The target was an XRE family transcriptional regulator from Streptomycetaceae.

Target sequence: MTALPDDRELLKMAQRGMTHEEIGNLYGVTKQAVNKRLRALGYSSKPIARAVAELLPWDVEKEHRKALRYVNLRYWMRMQLGDEEVPAVRQRDGRNYAYLLAVKEVVLDYDAATGWSEVPRQPSDGRLAIRWPADAPEPSEEARKALELPEV

Starting minibinder sequence: SKLERIIKELIPMIPGVLTHLLALIAKAIEAGGNVSKEEAQAIKDDATMLGDLISTLYDTVMKWIEEKRKAN

This is the structural model for those sequences.
Amino acid sequence: MTALPDDRELLKMAQRGMTHEEIGNLYGVTKQAVNKRLRALGYSSKPIARAVAELLPWDVEKEHRKALRYVNLRYWMRMQLGDEEVPAVRQRDGRNYAYLLAVKEVVLDYDAATGWSEVPRQPSDGRLAIRWPADAPEPSEEARKALELPEV
Amino acid sequence: SKLERIIKELIPMIPGVLTHLLALIAKAIEAGGNVSKEEAQAIKDDATMLGDLISTLYDTVMKWIEEKRKAN
Repeated sequence: MTALPDDRELLKMAQRGMTHEEIGNLYGVTKQAVNKRLRALGYSSKPIARAVAELLPWDVEKEHRKALRYVNLRYWMRMQLGDEEVPAVRQRDGRNYAYLLAVKEVVLDYDAATGWSEVPRQPSDGRLAIRWPADAPEPSEEARKALELPEV
Repeated sequence: SKLERIIKELIPMIPGVLTHLLALIAKAIEAGGNVSKEEAQAIKDDATMLGDLISTLYDTVMKWIEEKRKAN
């Protein structure tokens, strides 16, 4: 129980979509140990940075993609999903933005015509960082995890 | 107090947002104002975020002061 499986089995788990934390929990090791072992094997998962955008319910226009609020939301999401490749400065930026949303008691909202806004939270938002559109499919479990705000 | 803790956490966020905004503005000045639509939007969004931080800090400080008055 104290050691990771052989290289082939470890790679199969990662390729099947198990997170490094899930693998670590299974074998009683830290997610950092799993990440280190996988990097030593040359494994490179699909960038979580691209994956987090796919968890969101919006089709964000090119002109709106550089907004600091959107950039920092995605850094927060990457951190929540265990992306250890987020630089320390960007980890701070993402955490600070998520904390700001929680303190202000707002959610981030998006409209393709008008761009980004922050609106007062309502009970249906739960602990999400964003206003999930009523006409979109319910957020996946992974999206809920990535979008969960910190406690204040 | 909880409000005092929030104040202490908000203050250090301001330099980072301000530095990022000022870098965008400096780049725009260097380009003589010839910035892309995306760059102009980023300036607007950074300025909005900075304003929100300052407003939130102000509101939190005023709530903290009122809390101290009511404790008398």

All structures and outcomes described here were computed, and none was measured in the laboratory.

The first variant carried K37E in the binder's second helix. Lys37 had no assignable contacts, because the starting design could not be placed reliably on the target. Predicted affinity was essentially unchanged. The binding position remained uncertain, and the starting design stayed as the reference, the best design so far.

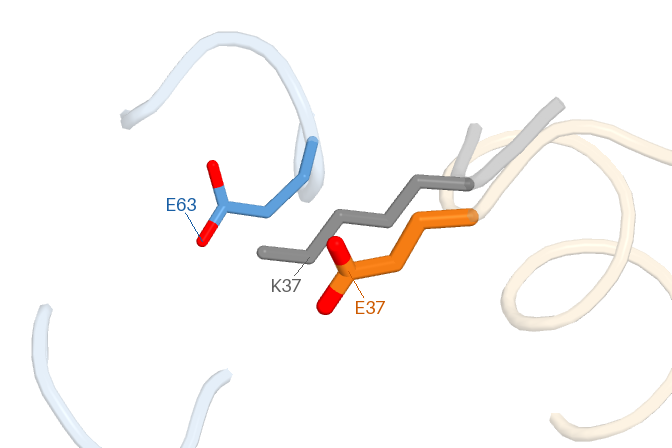
Close-up of K37E near target Glu63, with the old side chain in gray, the new one in orange and target residues in blue. These views use one predicted model apiece and draw its polar contacts as dashes; the text counts only contacts that most of the models share.

The next variant combined E9R in the first helix with D45N in the second, replacing two acidic residues whose contacts were likewise unknown. It outperformed the starting design in silico and became the reference. A defined interface emerged, in which Arg9 lay against target Tyr99 and hydrogen-bonded to the backbone of target Glu151, while Asn45 rested on target Leu68. Arginine's long side chain may suit an aromatic neighbor, and neutral asparagine may tolerate a leucine better than aspartate does, but the two effects could not be separated.

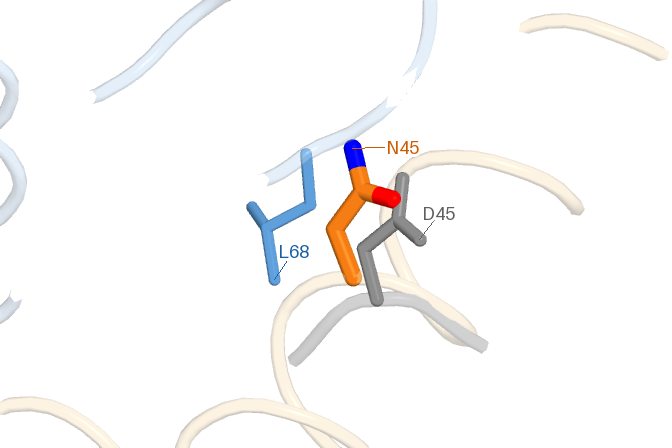
Close-up of D45N beside target Leu68, with the earlier binder superposed on the new pose.

K37E was tested again in this background, where Lys37 sat near the like charge of target Lys66. The replacement was predicted to be harmless but brought no gain, and it was not kept. Glu37 formed a salt bridge with Lys66, a pairing that may be worth little when exposed to water.

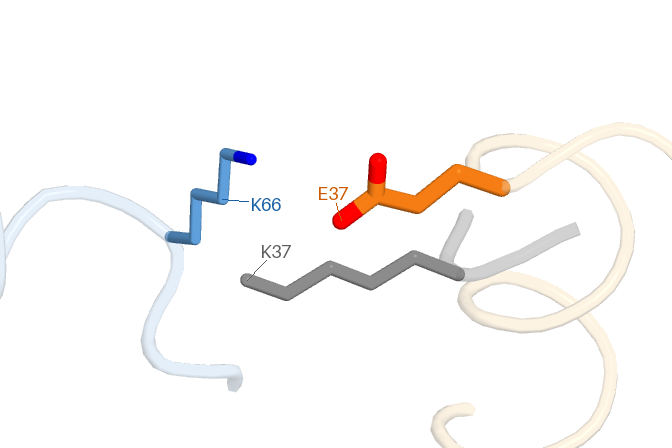
Close-up of K37E with target Lys66.

M13L altered a first-helix methionine that touched target Asn96 and Tyr99. Predicted affinity was much higher, and this variant became the reference. Leu13 packed against Tyr99 alone, while binder Arg9 gained a hydrogen bond to the backbone of target Val152 and binder Met49 came to rest on target Asp93. Leucine is hydrophobic like methionine but less flexible, and it probably seated the helix more snugly against the aromatic ring.

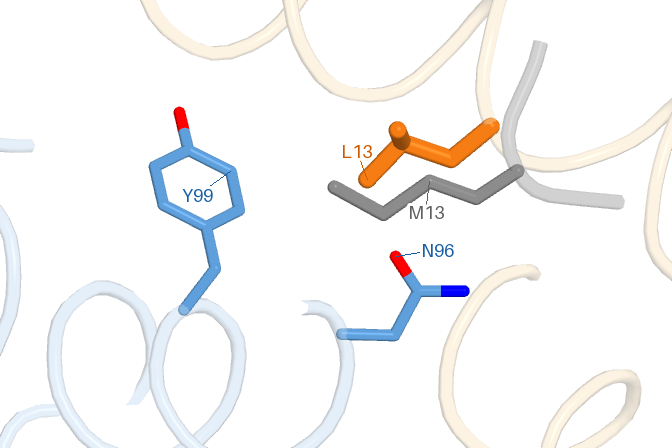
Close-up of M13L with target Asn96 and Tyr99.

P12K and A23K replaced two first-helix residues that had no consistent contact with the target. Together they were predicted to be helpful, and both were carried forward. Neither lysine made a lasting contact, and binder Arg9 lost its hydrogen bonds to target Glu151 and Val152, so the contacts did not explain the gain. Removing Pro12 may have regularized the helix, although that replacement was not tested alone.

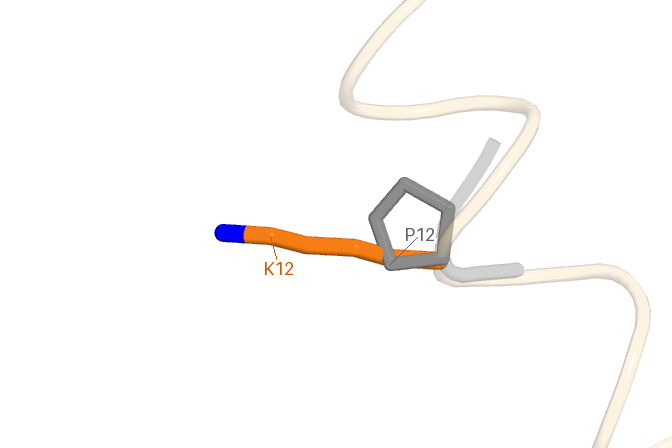
Close-up of P12K, with no target residue near enough to be drawn.

G16P replaced a first-helix glycine whose backbone hydrogen-bonded to target Arg92. The variant outperformed the reference in silico and took its place. Pro16 only grazed Arg92, and binder Met49 lost its contact with target Tyr97. With no added packing to account for the result, one possibility was that proline's rigid ring favored a useful local backbone shape.

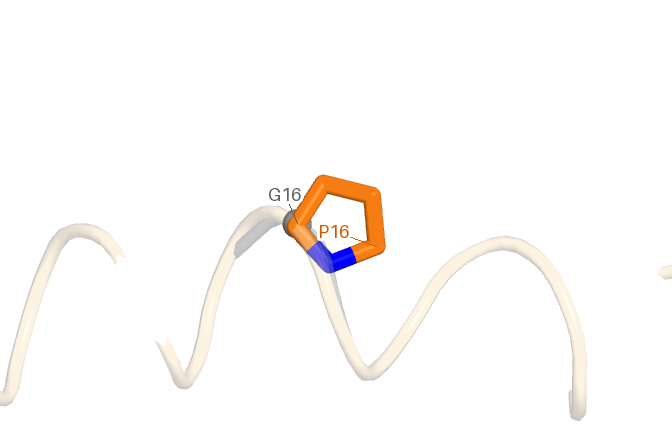
Close-up of G16P, with no target residue within drawing range.

V17W and T60L were introduced together. Binder Val17 had packed against target Arg92, and Thr60, in the second helix, had only brushed target Val103. Predicted affinity was much lower, and the pair was discarded. The binder shifted, placing Trp17 on target Asn96 and leaving Leu60 without a steady partner. Binder Lys2 and Arg5 gained salt bridges to target Glu105, and Leu10 reached target Val103. However, Arg5 lost its hydrogen bond to the backbone of target Val152, and Ile6 left both Val103 and Val152. The bulky tryptophan may have forced this rearrangement.

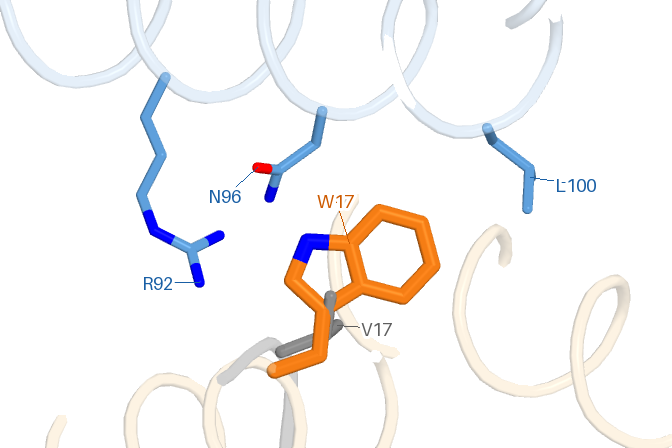
Close-up of V17W with target Arg92, Asn96 and Leu100, with the earlier binder superposed on the new pose.

Another variant paired V17D with D46Y. Val17 and second-helix Asp46 both met target Arg92, the former by packing and the latter through a salt bridge, although Asp46 also lay near the like charge of target Asp93. The combination was predicted to be very harmful and was not retained. Tyr46 packed on target Val89 and Asp93 and hydrogen-bonded to Asp93. Asp17 hydrogen-bonded to target Asn96 but put a negative charge beside Asp93, and binder Ile6 lost target Val152. Giving up both original interactions with Arg92 plausibly outweighed the new contacts.

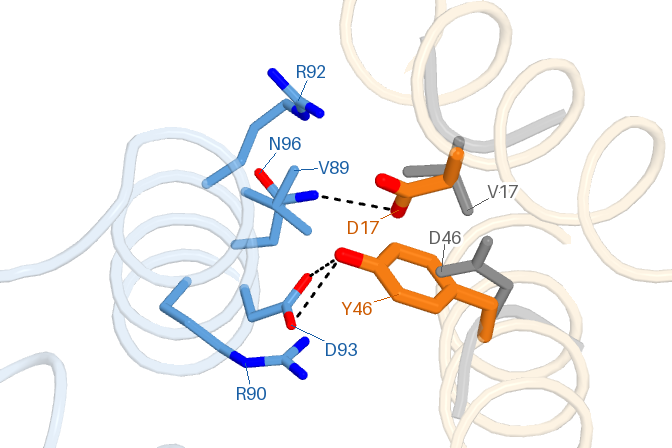
Close-up of D46Y and V17D with target Val89, Arg90, Arg92, Asp93 and Asn96.

L10W and Q41Y replaced a first-helix leucine lying on target Tyr99 and a second-helix glutamine with no regular partner. This variant underperformed in silico, so the reference stood. Trp10 spread across target Tyr99, Leu100 and Val103, while Tyr41 packed on target Leu68 and hydrogen-bonded to the backbone of target Lys66. Further contacts formed nearby, but binder Ile6 again lost Val152. The larger rings may have enlarged the interface at the expense of its fit.

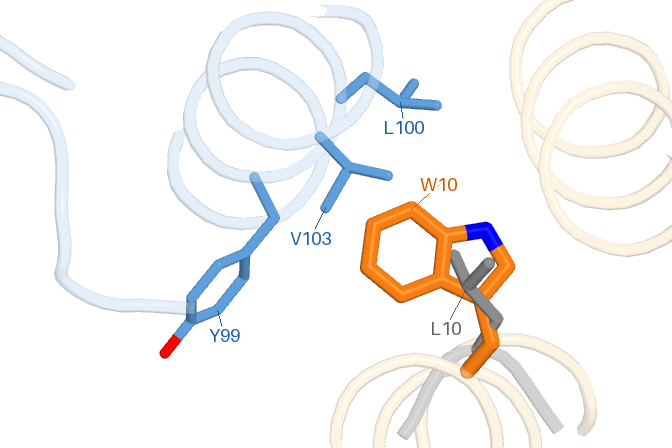
Close-up of L10W with target Tyr99, Leu100 and Val103.

L13A was combined with D46Y, changing the leucine on target Tyr99 and the aspartate paired with target Arg92. The variant underperformed by a wide margin in silico and was dropped. It could no longer be placed reliably on the target. Alanine was probably too short to replace the leucine's packing, but the simultaneous removal of the salt-bridging aspartate prevented assigning the loss to either site.

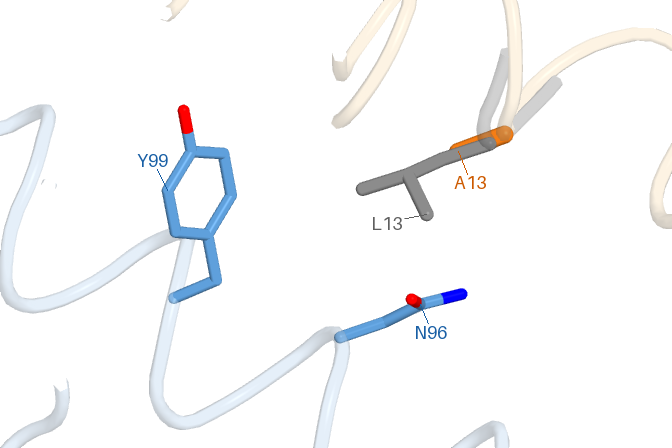
Close-up of L13A with target Asn96 and Tyr99, with the variant superposed on the reference pose.

L13D and L53R put charges in place of one leucine from each helix, which had packed on target Tyr99 and Leu100, respectively. Predicted affinity was far lower, and neither replacement was kept. In a shifted pose, both new residues touched Tyr99, with Asp13 hydrogen-bonding to it and Arg53 to target Asn96. Binder Arg5, Leu10 and Val17 lost their respective contacts with target Val152, Tyr99 and Arg92. The hydrogen bonds probably could not repay the cost of bringing charges onto a largely nonpolar surface.

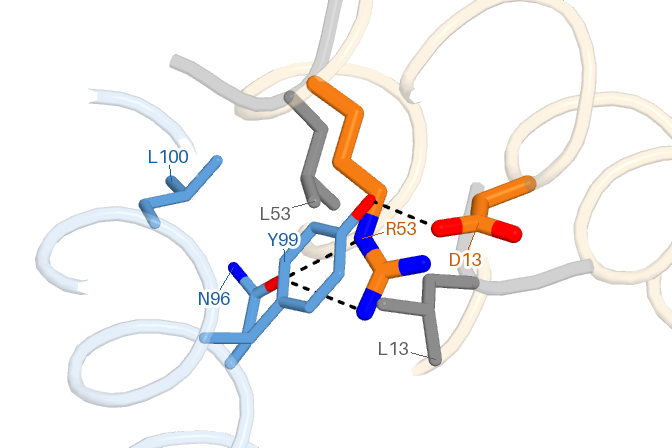
Close-up of L53R and L13D with target Asn96, Tyr99 and Leu100.

I6V and P16Q both lay in the first helix, where Ile6 bridged target Val103 and Val152 and Pro16 lightly touched target Arg92. The pair was predicted to be harmful and was set aside. Val6, one carbon smaller, kept only Val103, and Gln16 made no more contact than proline had. Binder Leu10 also left target Tyr99, although Lys2, His20 and Met49 gained contacts. Reduced reach at position 6 and loss of the proline could each have contributed.

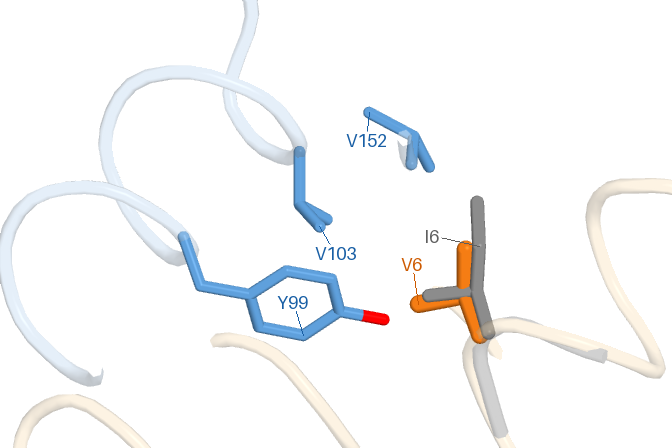
Close-up of I6V with target Tyr99, Val103 and Val152.

P16L changed only the proline at the edge of target Arg92. Predicted affinity was lower, and Pro16 was retained. Leucine touched Arg92 just as lightly, so the contacts offered no explanation. Since proline had now surpassed both glycine and leucine in single replacements, its backbone constraint seemed the likelier source of its advantage.

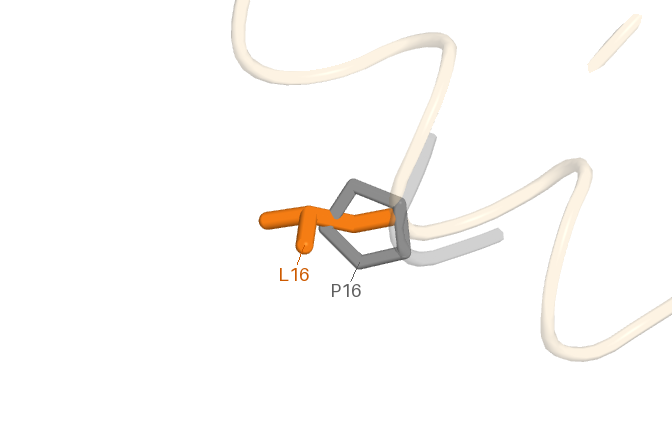
Close-up of P16L, with no target residue close enough to appear.

I6W and P16M replaced the isoleucine spanning target Val103 and Val152 and the proline beside target Arg92. The modelled effect was strongly harmful, and the reference was unchanged. No dependable binding position was found. Tryptophan may have been too large for the space between the two valines, though removing the proline probably carried its own cost.

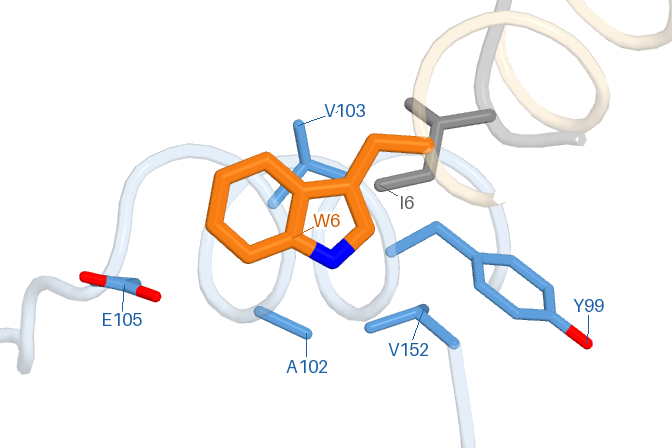
Close-up of I6W with target Tyr99, Ala102, Val103, Glu105 and Val152.

T56Y enlarged a second-helix threonine that packed against target Leu100 and Val103. This single replacement underperformed severely in silico and was rejected. The binder's placement became uncertain, suggesting that the helix approached the target too closely here to accommodate a tyrosine ring.

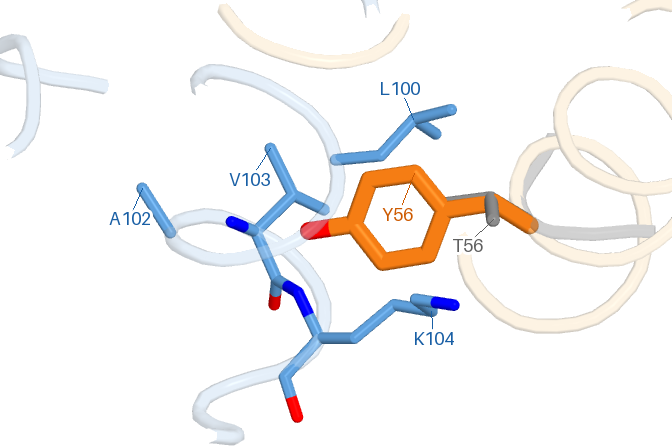
Close-up of T56Y with target Leu100, Ala102, Val103 and Lys104, with the variant superposed on the reference pose.

L10E was paired with Q41N. Binder Leu10 had rested on target Tyr99, whereas Gln41 had no persistent contact. Predicted affinity fell sharply, and the variant was not adopted. Glu10 still touched Tyr99 and added a hydrogen bond to it, and Asn41 remained without a partner. Binder Arg9 regained the backbone of target Glu151, but Ile6 lost target Val152. The charge at position 10 was the more plausible cause, although it was not isolated.

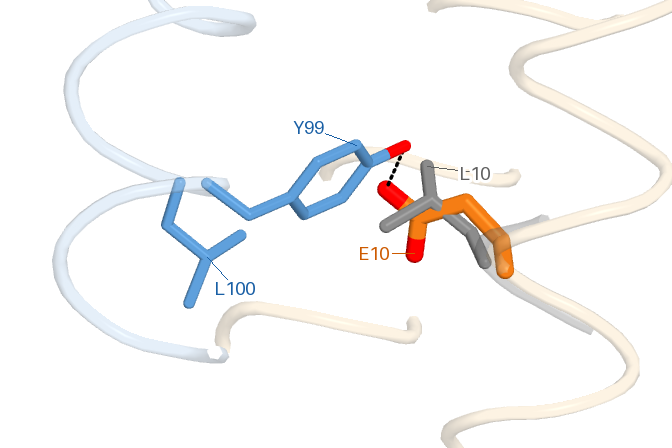
Close-up of L10E with target Tyr99 and Leu100.

The best design overall was the reference established by G16P, carrying E9R, P12K, M13L, G16P, A23K and D45N. Its interface was modelled with confidence, and its predicted affinity was much higher than that of the starting design.

Final sequence: SKLERIIKRLIKLIPPVLTHLLKLIAKAIEAGGNVSKEEAQAIKNDATMLGDLISTLYDTVMKWIEEKRKAN

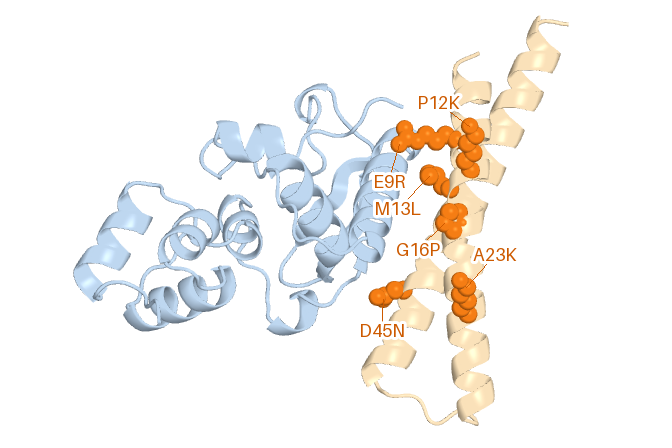
The final complex, with the target in pale blue, the binder in pale orange and side chains that differ from the start as orange spheres.

The predictions favored a binder that covered target Tyr99, Leu100 and Val103 mainly with medium-sized hydrophobic side chains. On the first helix, Leu10 and Leu13 packed on Tyr99 alongside Arg9, Ile6 spanned Val103 and Val152, and Arg5 hydrogen-bonded to the Val152 backbone. On the second, Asp52 and Leu53 met Leu100, and a compact Thr56 fitted against Leu100 and Val103. Target Arg92 was served by a small hydrophobic residue at binder position 17 and an acidic one at 46, with proline preferred at 16 despite its minimal contact. Binder Met49 covered target Asp93 and Asn96, while the neutral Asn45 and Thr48 lay on target Leu68.

The predictions disfavored tyrosine at binder position 56 and leucine at 16. With less certainty, because the replacements came in pairs, they also disfavored large aromatics at 6, 10, 17 and 46, charges at 10, 13, 17 and 53, and smaller side chains at 6 and 13. Extra hydrogen bonds or salt bridges did not by themselves raise predicted affinity, and every variant that lost the contact between binder Ile6 and target Val152 fared worse.